# Fitting a helical minibinder to an acylphosphatase

A surface that mixes charged and aromatic side chains poses a chemical problem: a binder must cover the rings without stranding the charges, which give up water as the proteins meet. The target here, an acylphosphatase from Chitiniphilus, has such a site, with arginines and a glutamate near a tyrosine and a tryptophan. All structures and outcomes below come from computer prediction, with nothing measured in the laboratory.

Target sequence: MIARKLRIHGRVQGVGFRYSAWLEAKRLQVAGWVRNRRDGSVELYLLGEADAVAQLEDWAHRGPNAAYVENVEAEDSDIEDCAGFAERPTV

Starting binder, 86 residues: MSFKEKKKKALEIIYEIKEIIIELKKFKKIVKKKFEELGDEEKKFNASELIDDPVDMLEKIVVKLAKKYEFSKEFLEEFYEVVDKY

In silico complex, binder last:
């Protein structure tokens, strides 16, 4: 079990990024959450098996078809208690 | 129209947008509850994002108006304080 936090920059809001991230997290059995940030970025918290988290992180560099990902900032994070993959309010 | 008069109009527009945001957030809670009752997590998540997108867009319009007509940082903090309760 590892935890990663990503900040995704580009044309990434209003393009179905959060829903597509939820679909990928479900398929890969990754827990965590996703939210929009008021600076225009999308923030992801990923919790799961190392290979599954790595695959979701690789997907996040591309995003859904309507997205244009310019940059992904990623770091290791503390483990939070997450049962599934949730949406969080914009901040 | 003077800058002062335009700023007064901008304030009225911001208040109207605030009310729309609050109603959209109330609507989002209702929609999420309905899909939760149906056990449809995919539609619950998708519908939530579709309602949040116009909310996020309206907040960006408020920020642009506030910057253009020189509203304070405290004004925007108060705006967020209200809408974030919903």
């Amino acid at each position: 079990m590892i935890a990663r936090k990503l900040r995704i920059h580009g044309r990434v809001q209003g393009v179905g990024f959060r829903y597509s991230a939820w679909l990928e997290a479900k398929r890969l059995q990754v827990a965590g959450w996703v939210r929009n940030r008021r600076d225009g970025s999308v923030e992801l918290y990923l919790l799961g098996e190392a290979d599954a988290v790595a695959q979701l992180e690789d997907w996040a560099h591309r995003g859904p078809n309507a997205a244009y990902v310019e940059n992904v900032e990623a770091e290791d994070s503390d483990i939070e208690d997450c049962a599934g993959f949730a949406e969080r309010p914009t901040v | 129209m003077s800058f002062k008069e335009k700023k007064k109009k901008a304030l009225e527009i911001i208040y109207e947008i605030k009310e729309i945001i609050i109603e959209l957030k109330k609507f989002k809670k209702i929609v999420k509850k309905k899909f939760e009752e149906l056990g449809d997590e995919e539609k619950k998540f998708n519908a939530s994002e579709l309602i949040d997108d116009p909310v996020d867009m309206l907040e960006k319009i408020v920020v642009k108006l506030a910057k253009k007509y020189e509203f304070s940082k405290e004004f925007l903090e108060e705006f967020y304080e209200v809408v974030d309760k919903y």

The binder meets the target mainly through its helix 2, with help from helix 3. Each candidate is built from, and compared with, the template, meaning the best design so far.

## The charged face of helix 2 and its surroundings

Q: Binder E59 in helix 2 and D84 in helix 3 form salt bridges with target R38. What follows from E to K at position 59 and D to A at position 84?

A: Predicted affinity is far lower, and the candidate has no reliable placement on the target. The likely cause is charge: the arginine loses its acidic partners and faces a lysine instead.

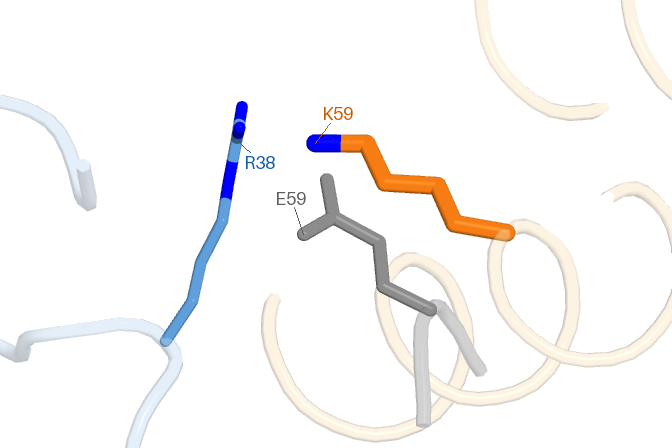
E to K at position 59 near target R38, with the old side chain gray, the new one orange and the target blue. Throughout, dashed lines are the polar contacts of just the one model drawn; a bond that most other predictions lack is treated as absent in the text.

Q: In helix 2, E42 hydrogen-bonds to target Y19 and rests against it and W22. S48 hydrogen-bonds to target E87, while D52 pairs with target R18 but lies near E87's like charge. What about E to V at position 42, S to Y at position 48 and D to H at position 52?

A: The candidate's predicted affinity is much lower, and its binding position is uncertain. Valine cannot keep the side-chain hydrogen bond, and the new rings may crowd target E87 and R18, though no single edit can be blamed.

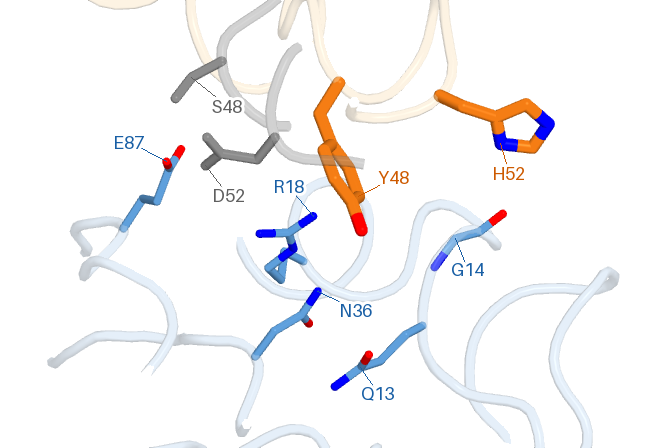
S to Y at position 48 and D to H at position 52, overlaid on the earlier pose near target R18 and E87.

Q: Binder L50 and V63, in helix 2, make no lasting contact with the target. What happens with L to K at position 50 and V to A at position 63?

A: Predicted affinity is higher, and both edits enter the template. Neither new residue settles against the target, so contacts do not explain the gain. An effect on the binder's own packing is possible.

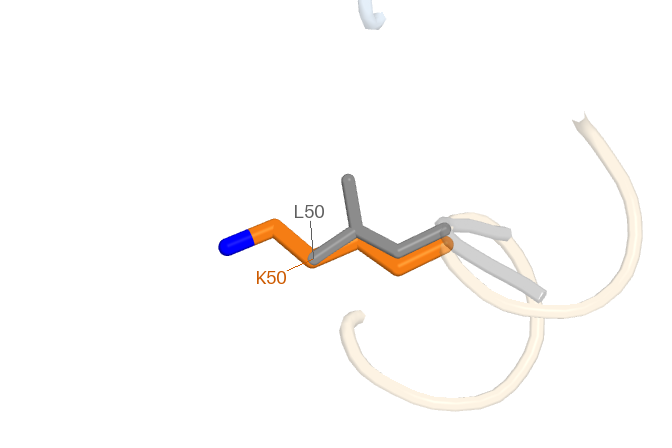
L to K at position 50, with no target residue near enough to draw.

## The aromatic patch

Q: Binder F45 lies against target R18, Y19, W22, A86 and E87, and binder N46 against Y19. Farther along helix 2, D56 pairs with target R18, hydrogen-bonds to N36 and T90, and leans on T90. How do F to V at position 45, N to E at position 46 and D to L at position 56 fare?

A: They leave predicted affinity far lower, with no trustworthy docking. Valine probably cannot fill the ring's space, and leucine cannot replace aspartate's polar bonds. Their shares, and the glutamate's, are unknown.

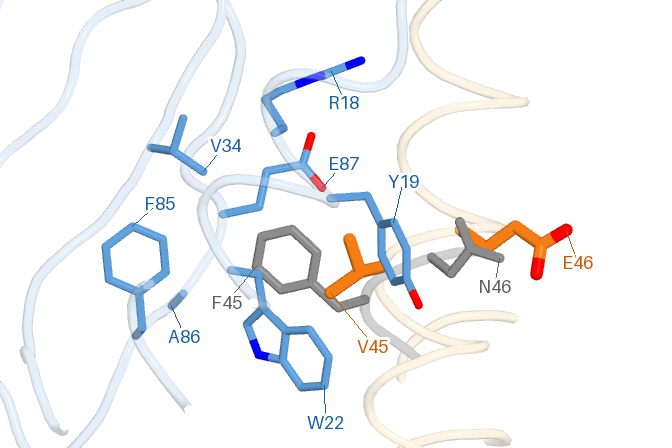
F to V at position 45 and N to E at position 46, near target R18, Y19 and W22.

Q: K28 in helix 1 has no regular target partner, binder E41 touches target W22, and binder E42 engages Y19 and W22. What comes of K to Q at position 28, E to A at position 41 and E to P at position 42?

A: No convincing complex emerges, and predicted affinity is much lower. Proline is a plausible culprit, since it removes the hydrogen bond to target Y19 and can distort a helix, but the other edits may contribute.

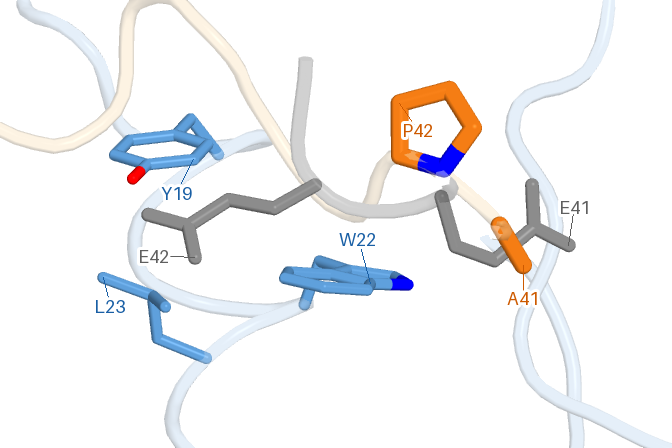
E to P at position 42 and E to A at position 41, superimposed on the earlier pose beside target Y19, W22 and L23.

Q: Binder F45 sits among target R18, Y19, W22, A86 and E87, and binder E59 pairs with target R38. What is the effect of F to Y at position 45 with E to L at position 59?

A: Predicted affinity ends up far lower, and the pose is unresolved. Tyrosine's hydroxyl may fit poorly in a snug space, while leucine gives up a salt bridge. Either could account for the loss.

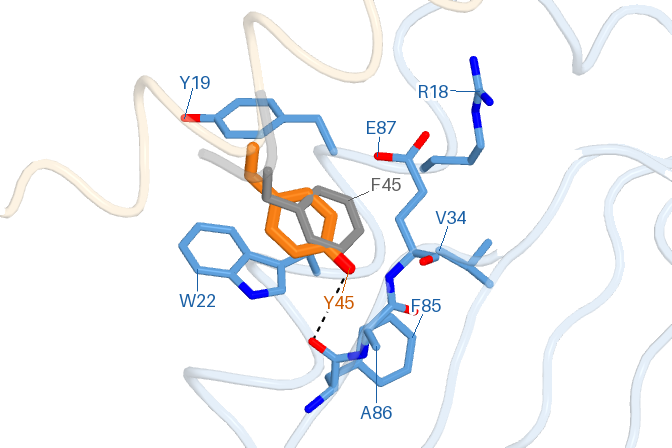
F to Y at position 45 amid target R18, Y19, W22 and E87.

## Beside target R18 and Y19

Q: Binder E49 lies against target G16, R18 and Y19, hydrogen-bonds to the backbone of F17, R18 and Y19, and forms a salt bridge with R18. Binder D52 also pairs with R18, close to the negative target E87. What do E to A at position 49 and D to T at position 52 do?

A: Together they give higher predicted affinity, and the template takes both. Binder A49 hydrogen-bonds through its backbone to target E87, and T52 rests on target R18 while hydrogen-bonding to E87. Binder K25 now lies near the like charge of target R38.

Relieving repulsion at E87 and sparing a carboxylate the cost of burial may outweigh the lost bonds. Neither edit is tested alone.

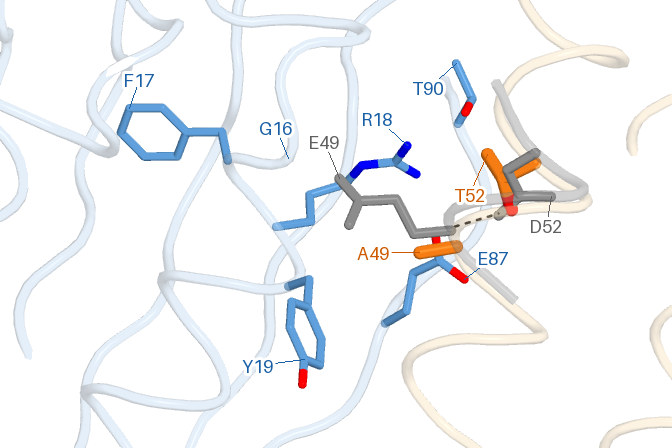
E to A at position 49 and D to T at position 52, near target G16, F17, R18, Y19 and E87.

Q: I30 in helix 1 makes no sustained target contact, and binder N46 touches target Y19. How does a candidate with I to K at position 30 and N to Y at position 46 compare?

A: Its predicted affinity is far lower, with no dependable pose. Replacing a hydrophobic residue with lysine might disturb the binder's fold, but this pairing cannot separate that from the tyrosine's effect.

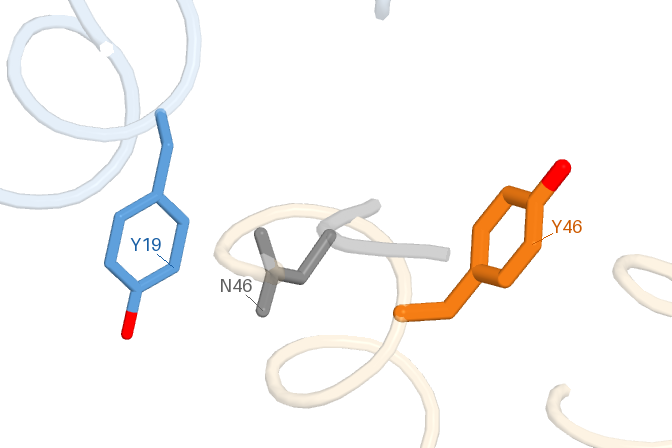
N to Y at position 46, placed on the earlier pose next to target Y19.

Q: Binder S2, in a loop, and A66, in helix 2, have no persistent target contacts, whereas N46 meets target Y19. What about S to N at position 2, N to Y at position 46 and A to V at position 66?

A: Much lower predicted affinity results, and the binder's placement is doubtful. Valine suits helices less well than alanine and could strain the fold, although contacts offer no clear explanation.

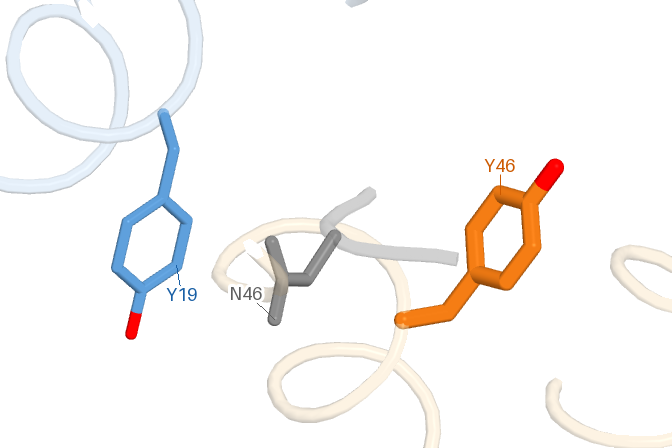
N to Y at position 46 beside target Y19, with this candidate mapped onto the earlier pose.

## The edges and center of the contact face

Q: Binder E41 only grazes target W22, and Y80 in helix 3 lies against target R38. What follows from E to I at position 41 and Y to Q at position 80?

A: Predicted affinity is far lower, and the candidate finds no clear seat. Aromatic rings associate well with arginine's flat, charged end, so losing the tyrosine is a reasonable suspect, though it is not isolated.

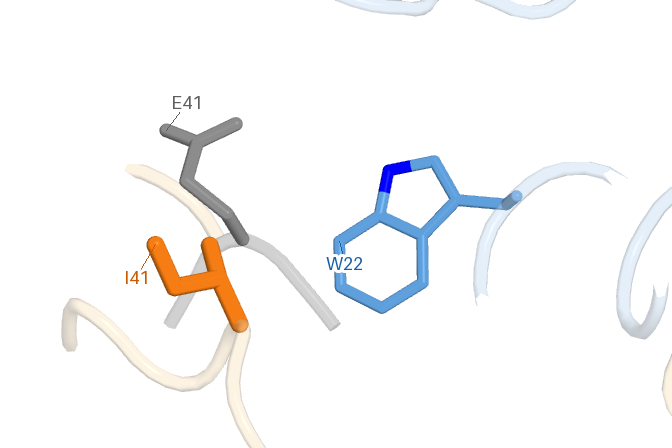
E to I at position 41, set on the earlier pose near target W22.

Q: Binder K18 in helix 1 has no stable target contact, and the backbone of binder A49 hydrogen-bonds to target E87. What happens with K to A at position 18 and A to F at position 49?

A: The pair makes predicted affinity much lower and leaves the docking uncertain. With the helix backbone so close to the target, there is probably little room for a ring at position 49.

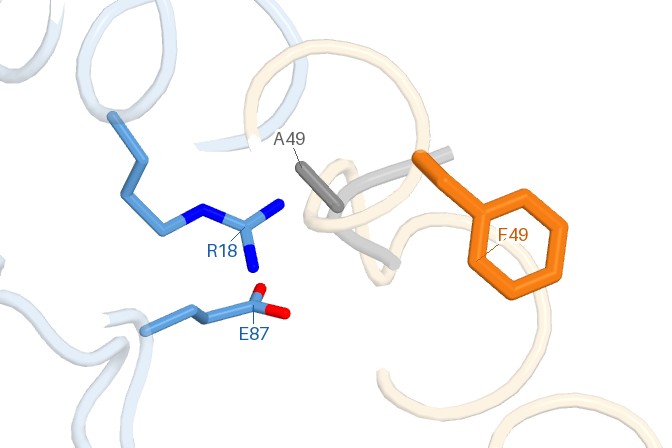
A to F at position 49, overlaid on the earlier pose by target R18 and E87.

Q: Binder E42 engages target Y19 and W22, F45 now reaches target V34 as well as its earlier neighbors, and A49 bonds to target E87. How do E to D at position 42, F to A at position 45 and A to P at position 49 fare?

A: Predicted affinity is far lower, without a credible complex. Each edit could hurt: aspartate shortens the reach toward target Y19, alanine vacates the ring's space, and proline has no backbone NH to donate a hydrogen bond.

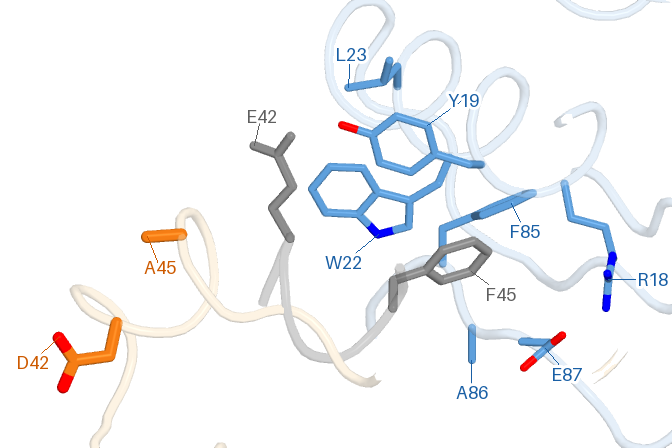
F to A at position 45 and E to D at position 42, shown on the earlier pose near target R18, Y19 and W22.

Q: Binder F45 nestles by target Y19 and W22, K60 in helix 2 hydrogen-bonds to target Q13, and Y80 covers target R38. What comes of F to I at position 45, K to R at position 60 and Y to M at position 80?

A: Here predicted affinity is much lower, and the orientation is unsettled. The edits broadly preserve hydrophobicity and charge, which suggests that shape matters, perhaps the flatness of the lost rings.

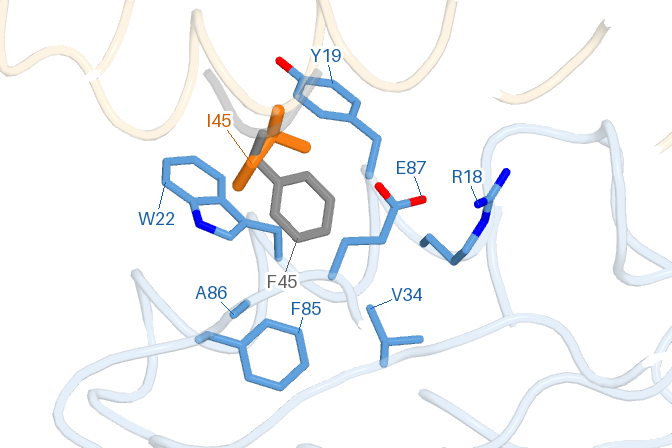
F to I at position 45, superimposed on the earlier pose among target R18, Y19, W22 and V34.

Q: With binder F45 against the target's aromatic patch, A49 at target E87 and Y80 on target R38, what is the effect of F to V at position 45, A to W at position 49 and Y to Q at position 80?

A: This candidate has far lower predicted affinity and no reliable binding mode. A large ring one helical turn away apparently does not make up for those removed, and may itself clash.

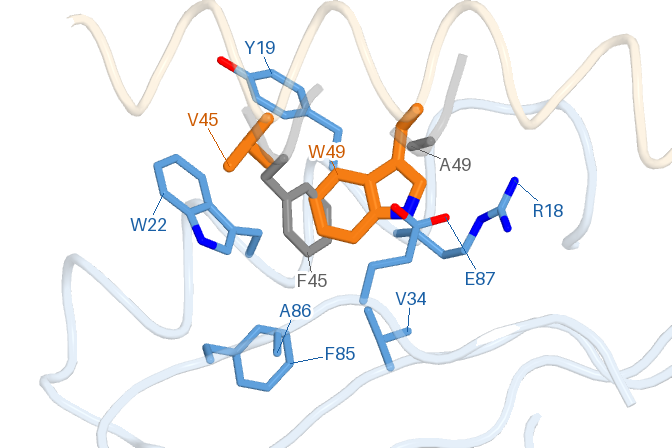
F to V at position 45 and A to W at position 49, near target R18, Y19, W22 and E87.

## Along the middle of helix 2

Q: Binder N46 touches target Y19, while P54 and M57 make no consistent target contact. What do N to Y at position 46, P to V at position 54 and M to S at position 57 bring?

A: Predicted affinity comes out higher, and all three join the template. Binder Y46 lies against target Y19, V54 and S57 still lack steady contacts, and binder K25 no longer sits near target R38.

The same tyrosine appears in two earlier candidates that fare badly, so its value seems to depend on the accompanying edits. Removing a mid-helix proline may steady helix 2, but no edit can take sole credit.

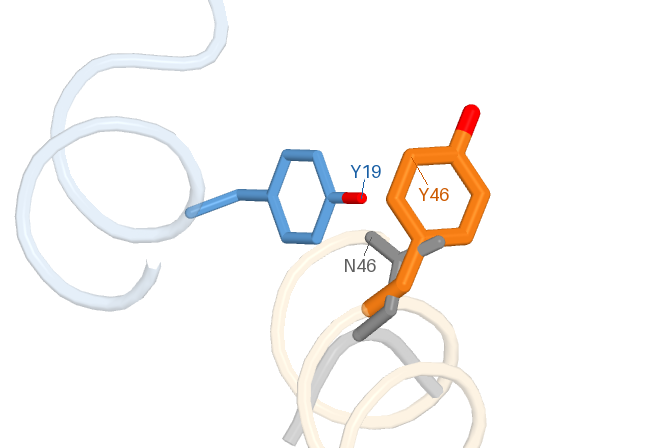
N to Y at position 46 alongside target Y19.

Q: The backbone of binder A49 now hydrogen-bonds to target R18, and binder D53 touches target G14 and forms a salt bridge with R18. What about A to Q at position 49 and D to E at position 53?

A: Predicted affinity is far lower, so the template stands. Binder Q49 touches target R18 and hydrogen-bonds to the backbone of Y19, while E53 keeps the salt bridge but leaves G14. Binder F45 gains contact with target F85, and binder S48 and T52 press on target E87. However, T52 leaves target R18, and binder K60 loses its bond to target Q13. The longer side chains seem to shift the helix into a poorer fit.

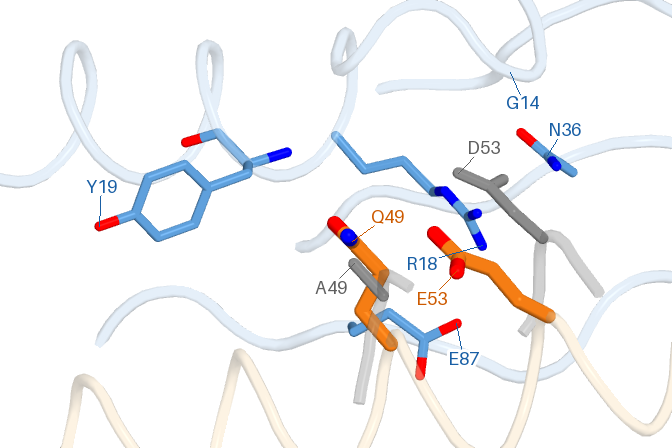
A to Q at position 49 and D to E at position 53, near target G14, R18 and Y19.

## What this target asks of a binder

The best design has far higher predicted affinity than the start and a confidently modelled interface. It carries Y46, A49, K50, T52, V54, S57 and A63.

Its sequence: MSFKEKKKKALEIIYEIKEIIIELKKFKKIVKKKFEELGDEEKKFYASAKITDVVDSLEKIVAKLAKKYEFSKEFLEEFYEVVDKY

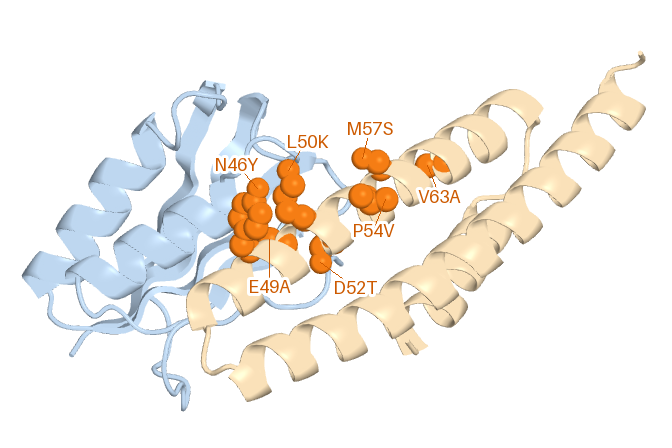
The whole final complex, with the target pale blue, the binder pale orange and side chains that differ from the start as orange spheres.

Because the edits come in groups, preferences at single positions are inferences. The predictions favor keeping binder F45 against target R18, Y19 and W22, flanked by E42 and, in this background, Y46 on target Y19. Near target R18 and E87 they favor compact binder residues: alanine at 49, neutral hydrogen-bonding S48 and T52, and D53 for the salt bridge to R18.

Farther along, the modelled interface relies on binder D56 bonding to target N36 and T90, and binder K60 to target Q13. Target R38 appears best served by the binder's acidic E59 and D84 together with aromatic Y80.

The predictions argue against replacing the rings at binder positions 45 and 80, placing bulk at 49, introducing proline along the contact helix, crowding target E87 with negative charge, or removing the acids around target R38.